# A nanobody against a Nitrospirota nucleotidyltransferase domain

The binder covered a mostly helical surface, with an adjoining loop and strand, on a polymerase beta nucleotidyltransferase domain-containing protein from Nitrospirota.

Target: MKLTGIQMLQLDNFASRNNIRFIVLFGSQTQALSQEGSDYDIAVSLKGGKSFMSDFDVYSQILDGLSTILQIAYEKIDLTDLDNANILLRYEVTCRGKLLYGDELEYLELKSFAYRDYIDAKRLFDLERDLIGKRQKMILESLDKIISK

Starting nanobody: EVQLVESGGGLVQPGGSLRLSCAASGRTDGVYIMGWYRQAPGKGRELVAGIDIAKDFIGYADSVKGRFTISRDNAKNTLYLQMNSLRPEDTAVYYCAFKSQDDDSEGITIETYWGQGTLVTVSS

Predicted complex (target, then binder):
Amino acid sequence: MKLTGIQMLQLDNFASRNNIRFIVLFGSQTQALSQEGSDYDIAVSLKGGKSFMSDFDVYSQILDGLSTILQIAYEKIDLTDLDNANILLRYEVTCRGKLLYGDELEYLELKSFAYRDYIDAKRLFDLERDLIGKRQKMILESLDKIISK
Amino acid sequence: EVQLVESGGGLVQPGGSLRLSCAASGRTDGVYIMGWYRQAPGKGRELVAGIDIAKDFIGYADSVKGRFTISRDNAKNTLYLQMNSLRPEDTAVYYCAFKSQDDDSEGITIETYWGQGTLVTVSS
């Protein structure tokens, strides 16, 4: 996604009015070409650490503003609360996403913490994934024995 | 191009219940958010409850959570607000609002349509 100079100014003004700390585009839309029918994954962080997902009026205002400024239909925007995101999601957003709005130094600090947290927890995440896969395999084998007799 | 008409307001004792209705007419195919707002005398208009139709997401103001329920009837284009355990501080004019998106050759625009309002008075 490439923003015009006008869009960047509109986004800056909108974010300042709504006490937004970061706006980050992530997921498939960070690639050179967007796919037809693909959603836009947009993570938002508010100043003061409040969640917009617990306040429908704030949620609605952010959705409206992003839709009109970025010219993306509302149904194609998936908003993510960056402040309450888990370790994996924060890593995906900060390390693989594109910062659309926010202080670059604060964002680099956030990115550094997200990366460190991910690395510290990576071994546990890999083990969990392996155990889920093994359990799913065991369930499928058990079902196959029942059906086959 | 959407017209909204609220009904169901009135006078009720504390602890009582009311059900508000909002009938929509006109072009509703671009509507994506439906909501109830209220305005007490001398105060600003505040959101009470809202539905994001596309995301199947419902939100409530903290002051009404657990007491009010928002719902809709797609067949009749009608929005409802069931208000239980009413308190004097719920006294206000209640408005329904529909947000509609128009995506034409000039880009995406958003229009908000408001009803005329229905008065709810909670008094002993």

Numbering runs sequentially along each chain, without an antibody scheme. All structures and effects on binding were computed, with no experiment behind them.

At the start, the binder's CDR1, CDR2 and framework L47 lay against the target helix bearing F56, Y59 and D64. CDR2 also reached the target's Y74 to D78, while CDR3 ran from that helix across target Q71 to Y74. Each mutant was compared with the parent, meaning the best design up to that point.

## 1. G59S

G59S was predicted to destabilize the complex. This CDR2 glycine had only grazed target F56, and the mutant could not be placed reliably. Serine may have lacked room, though no contacts were available to show it.

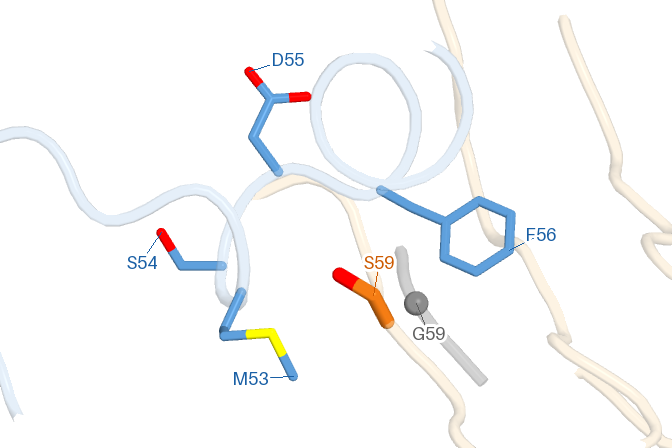
G59S near target F56, with the old side chain gray, the new one orange and target residues blue. Each close-up shows one of several predicted models, with close polar atoms joined by dashes; the text counts only contacts that most of the models share.

## 2. D52F and K55R

Together, D52F and K55R yielded a looser predicted binder. In CDR2, D52 had touched target F56 and hydrogen-bonded to target Y59, while K55 had bonded to the backbone of target E75 and I77 and formed a salt bridge with D78. Phenylalanine cannot replace aspartate's hydrogen bond, but with the pose uncertain, neither change could be singled out.

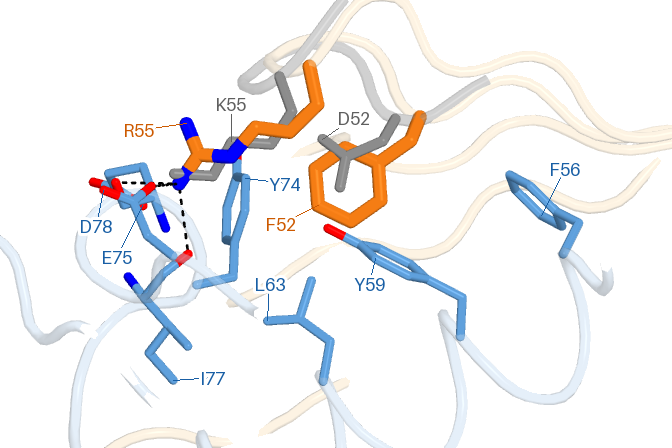
D52F and K55R beside target F56, Y59, Y74 and D78.

## 3. G50L and I108V

With G50L and I108V, predicted binding was far weaker. G50 in CDR2 had brushed target F56, and I108 in CDR3 had covered target Q71, I72 and A73. One change added bulk and the other removed it, but no dependable pose emerged to separate their effects.

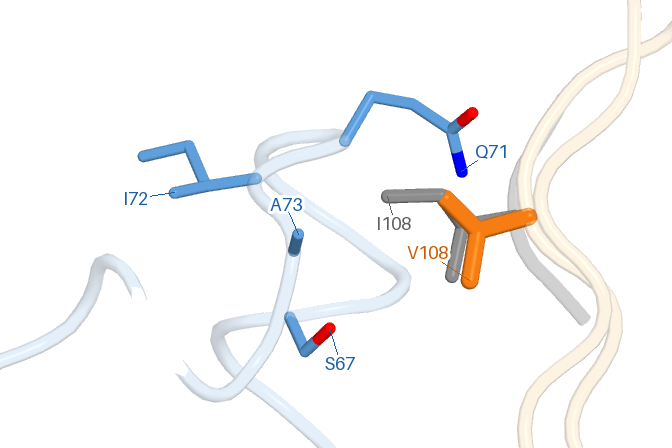
I108V, laid onto the parent's pose, beside target Q71, I72 and A73.

## 4. I33T and K55R

I33T with K55R was predicted to stabilize the complex, and this mutant became the parent. In CDR1, threonine kept isoleucine's contact with target F56 but lost S60. Arginine gave up lysine's links to target D78 and E75, instead lying against Y74 and bonding to the backbone of Y74 and I77. Its broad guanidinium group suits both aromatic rings and backbone carbonyls. Binder D52 also gained contact and a hydrogen bond with target Y74. K55R's presence here made D52F the likelier liability in mutant 2.

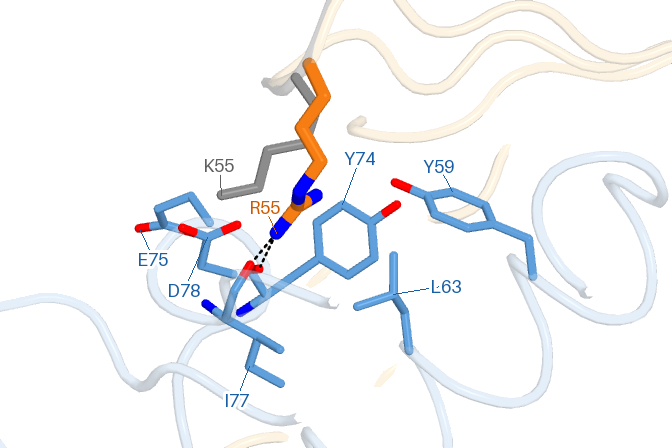
K55R among target Y74, E75, I77 and D78.

## 5. T33I and F57Y

T33I and F57Y yielded a binder predicted to be about equivalent to the parent, which stayed. Isoleucine regained target S60. In CDR2, tyrosine kept phenylalanine's contacts with target M53, F56 and Y59 and added a hydrogen bond to the M53 backbone. The added contacts brought no evident net benefit.

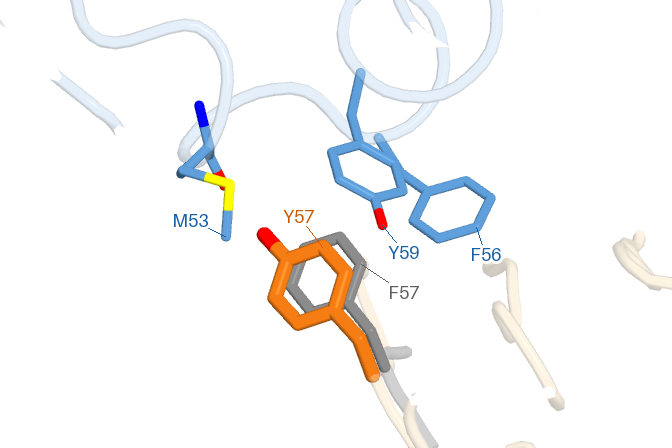
F57Y against target M53, F56 and Y59.

## 6. R55K and G107N

Predicted binding weakened with R55K and G107N. Lysine recovered the salt bridge to target D78 and kept the I77 backbone bond, but lost Y74. Position 107 in CDR3 only skimmed target Q71 as either residue. This suggested that engaging Y74 mattered more than the salt bridge, although replacing a flexible glycine could also have had a cost.

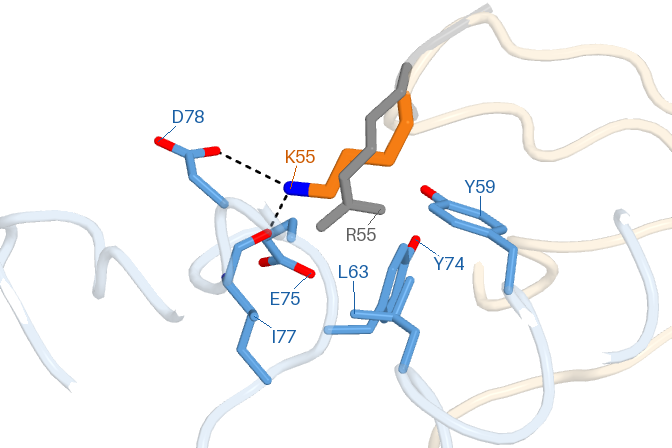
R55K near target Y74, I77 and D78.

## 7. A54G and I108V

A54G with I108V was predicted to destabilize the complex. In CDR2, glycine lost alanine's contact with target E75. Valine still held target Q71 but no longer reached I72 or A73, and binder D52 let go of target Y74. Either truncation could have been responsible, since both removed nonpolar surface.

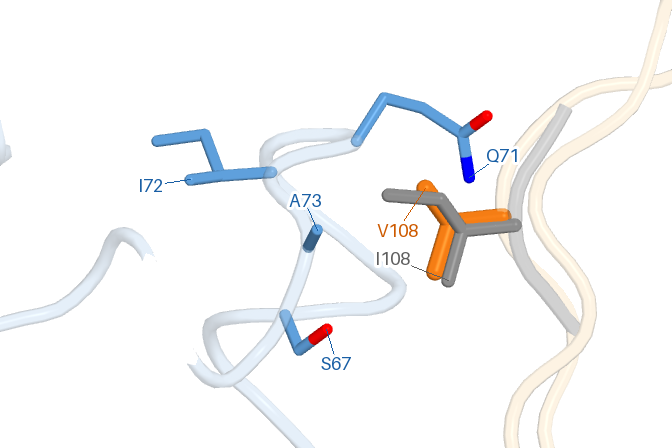
I108V beside target Q71, I72 and A73.

## 8. Q101E

Q101E yielded about the same predicted binding, and was not kept. Like glutamine, this CDR3 glutamate touched target Y74 and bonded to its backbone and to S67. It lost the contact with target A73 and the bond to E75, apparently at little net cost.

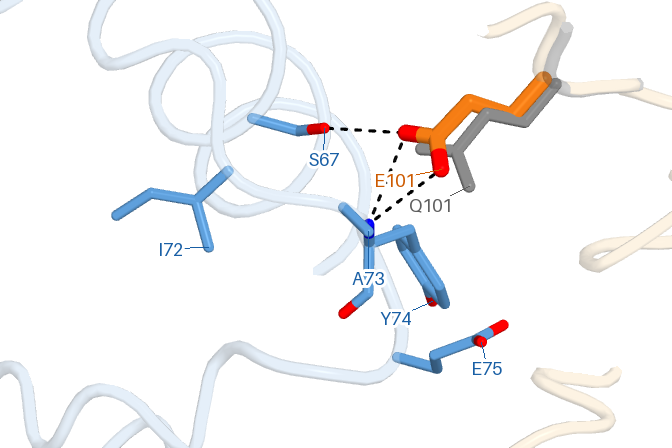
Q101E near target S67, Y74 and E75.

## 9. D103I

Predicted binding improved with D103I, which was carried forward. The CDR3 aspartate had made no lasting contact, and isoleucine only brushed target A73, while binder Q101 lost its bond to target S67. These contacts did not explain the gain. Removing a negative charge near an acidic surface may have helped.

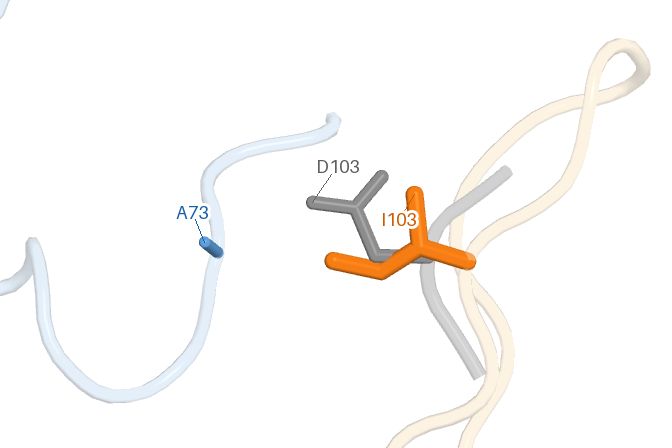
D103I beside target A73.

## 10. F57Y

F57Y alone was predicted to leave the complex essentially unchanged, so phenylalanine stayed. Tyrosine kept target F56 and Y59, but traded close packing with M53 for a bond to its backbone. The shared aromatic ring seemed to matter more than the hydroxyl.

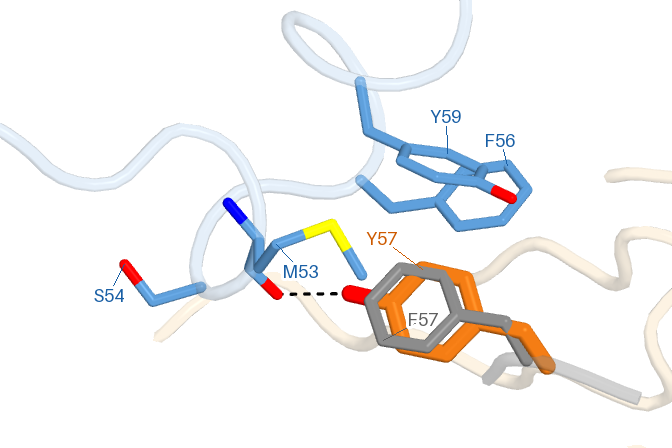
F57Y beside target M53, F56 and Y59.

## 11. Y32N and I108V

Y32N and I108V yielded a far looser predicted binder. Y32 in CDR1 had rested against target Y74, and I108 against target Q71 to A73. Shrinking both plausibly stripped packing from this region, but the pose was too uncertain to apportion the loss.

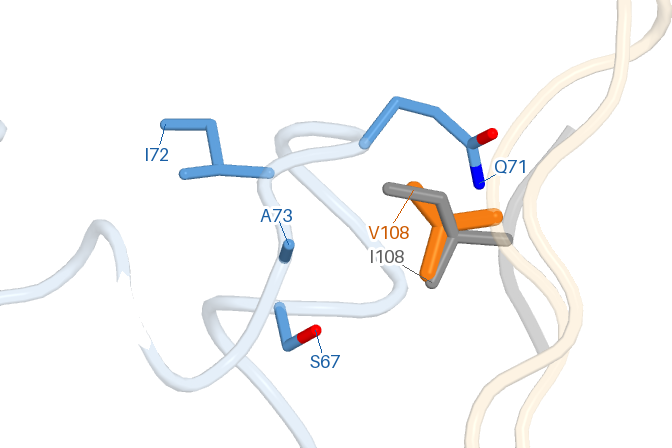
I108V near target Q71, I72 and A73.

## 12. T33I

With T33I alone, predicted binding was about level with the parent, which was retained. Both residues touched target F56, and isoleucine exchanged threonine's hydrogen bond to target Y74 for contact with S60. This tolerance suggested that K55R had supplied the gain in mutant 4.

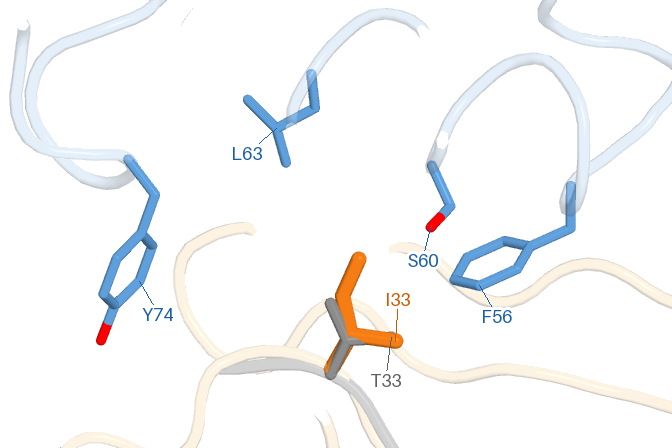
T33I among target F56, S60 and Y74.

## 13. G50L

G50L alone was predicted to destabilize the complex. Leucine grazed target S60 where glycine had grazed F56. Binder T33 and D52 both lost target F56, and D52 lost its bond to target Y59. The bulk probably pushed these neighbours off the helix.

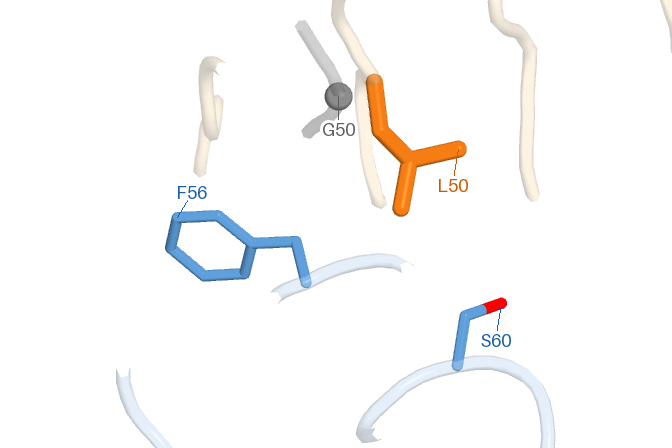
G50L near target F56 and S60.

## 14. R55Y

R55Y yielded a far looser predicted binder, with no trustworthy pose. Arginine had touched target L63 and bonded to the backbone of target Y74 and I77. A rigid, uncharged tyrosine presumably could not reproduce that arrangement.

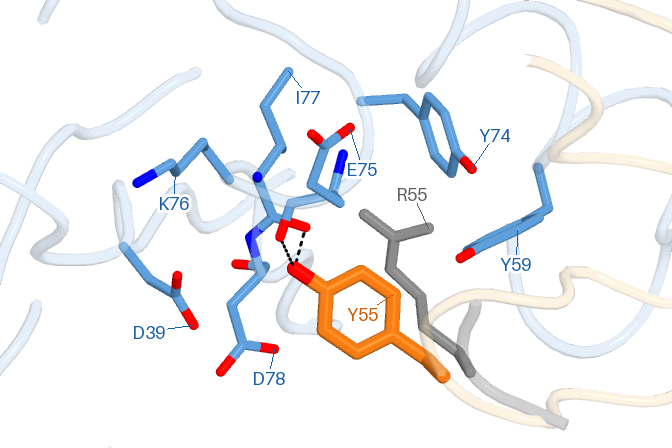
R55Y near target Y74, I77 and D78.

## 15. A54P

Predicted binding improved with A54P, and this mutant became the parent. Proline kept alanine's contact with target Y74 and added E75, while binder I103 settled against target A73. The ring offered more nonpolar surface and may have stiffened CDR2, consistent with the loss when glycine was tried here alongside I108V.

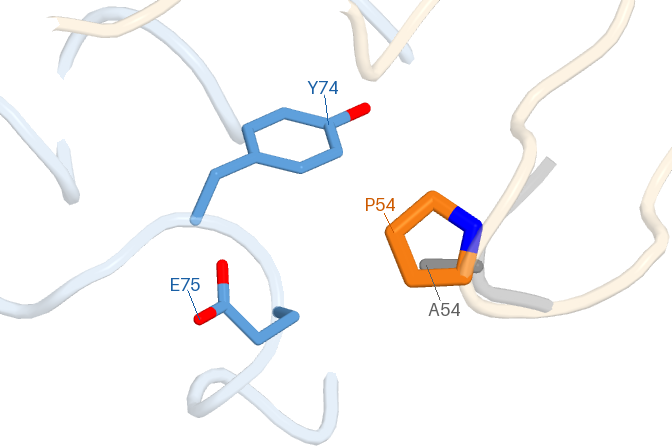
A54P against target Y74 and E75.

## 16. R55K and F57Y

R55K with F57Y was predicted to destabilize the complex severely, and the binding pose became uncertain. R55 had engaged target L63, Y74 and I77, and F57 had covered target M53, F56 and Y59. F57Y's earlier neutrality pointed to R55K, but lysine had allowed a clear pose in other designs, so the size of the loss remained unexplained.

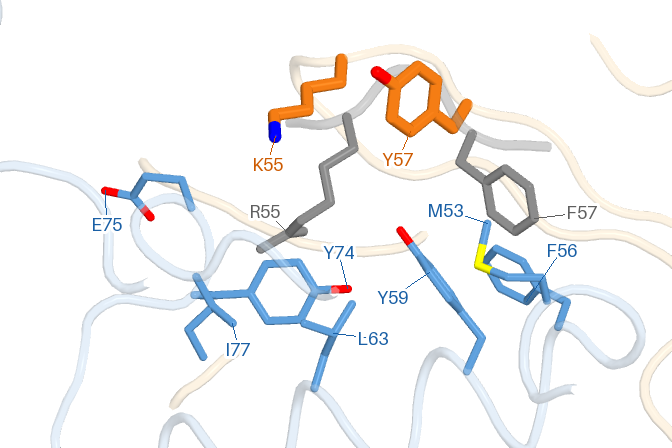
R55K and F57Y, laid onto the parent's pose, near target M53, F56, Y74 and I77.

## The best design

Mutant 15 was the best overall, carrying I33T, A54P, K55R and D103I. It was predicted to bind far better than the starting nanobody, with a confidently modelled interface.

Final nanobody: EVQLVESGGGLVQPGGSLRLSCAASGRTDGVYTMGWYRQAPGKGRELVAGIDIPRDFIGYADSVKGRFTISRDNAKNTLYLQMNSLRPEDTAVYYCAFKSQDIDSEGITIETYWGQGTLVTVSS

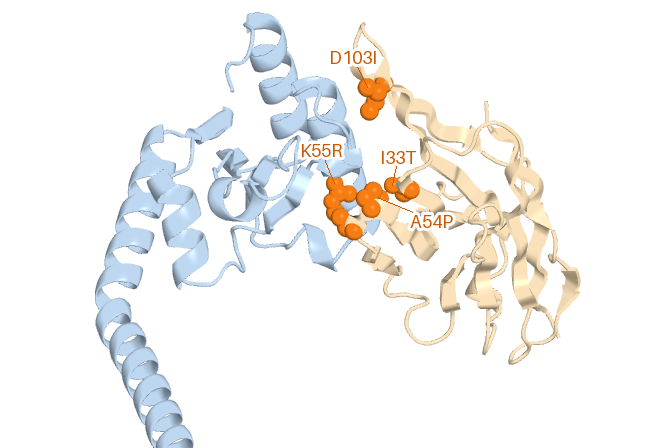
The final complex, with the target pale blue, the binder pale orange and side chains that differ from the start as orange spheres.

## What the target wanted

The predictions favored surrounding target Y74, which the binder's Y32, T33, D52, P54, R55 and Q101 all engaged. They preferred proline at 54 and arginine at 55, which combined packing with backbone hydrogen bonds. D52 bonded to both target Y59 and Y74.

Around target F56, the predictions accepted phenylalanine or tyrosine at binder position 57 and threonine or isoleucine at 33, and favored leaving glycine at 50 and 59. In CDR3, they preferred isoleucine to aspartate at 103, accepted glutamine or glutamate at 101, and appeared to favor I108 across the target's loop. Binder L47, I110 and K99, the last salt-bridged to target D64, also held the interface but were never varied.

The changes to avoid, by prediction, were G50L, G59S and R55Y. R55K, D52F, Y32N, A54G, G107N and I108V were also suspect, though each was tested only alongside another change.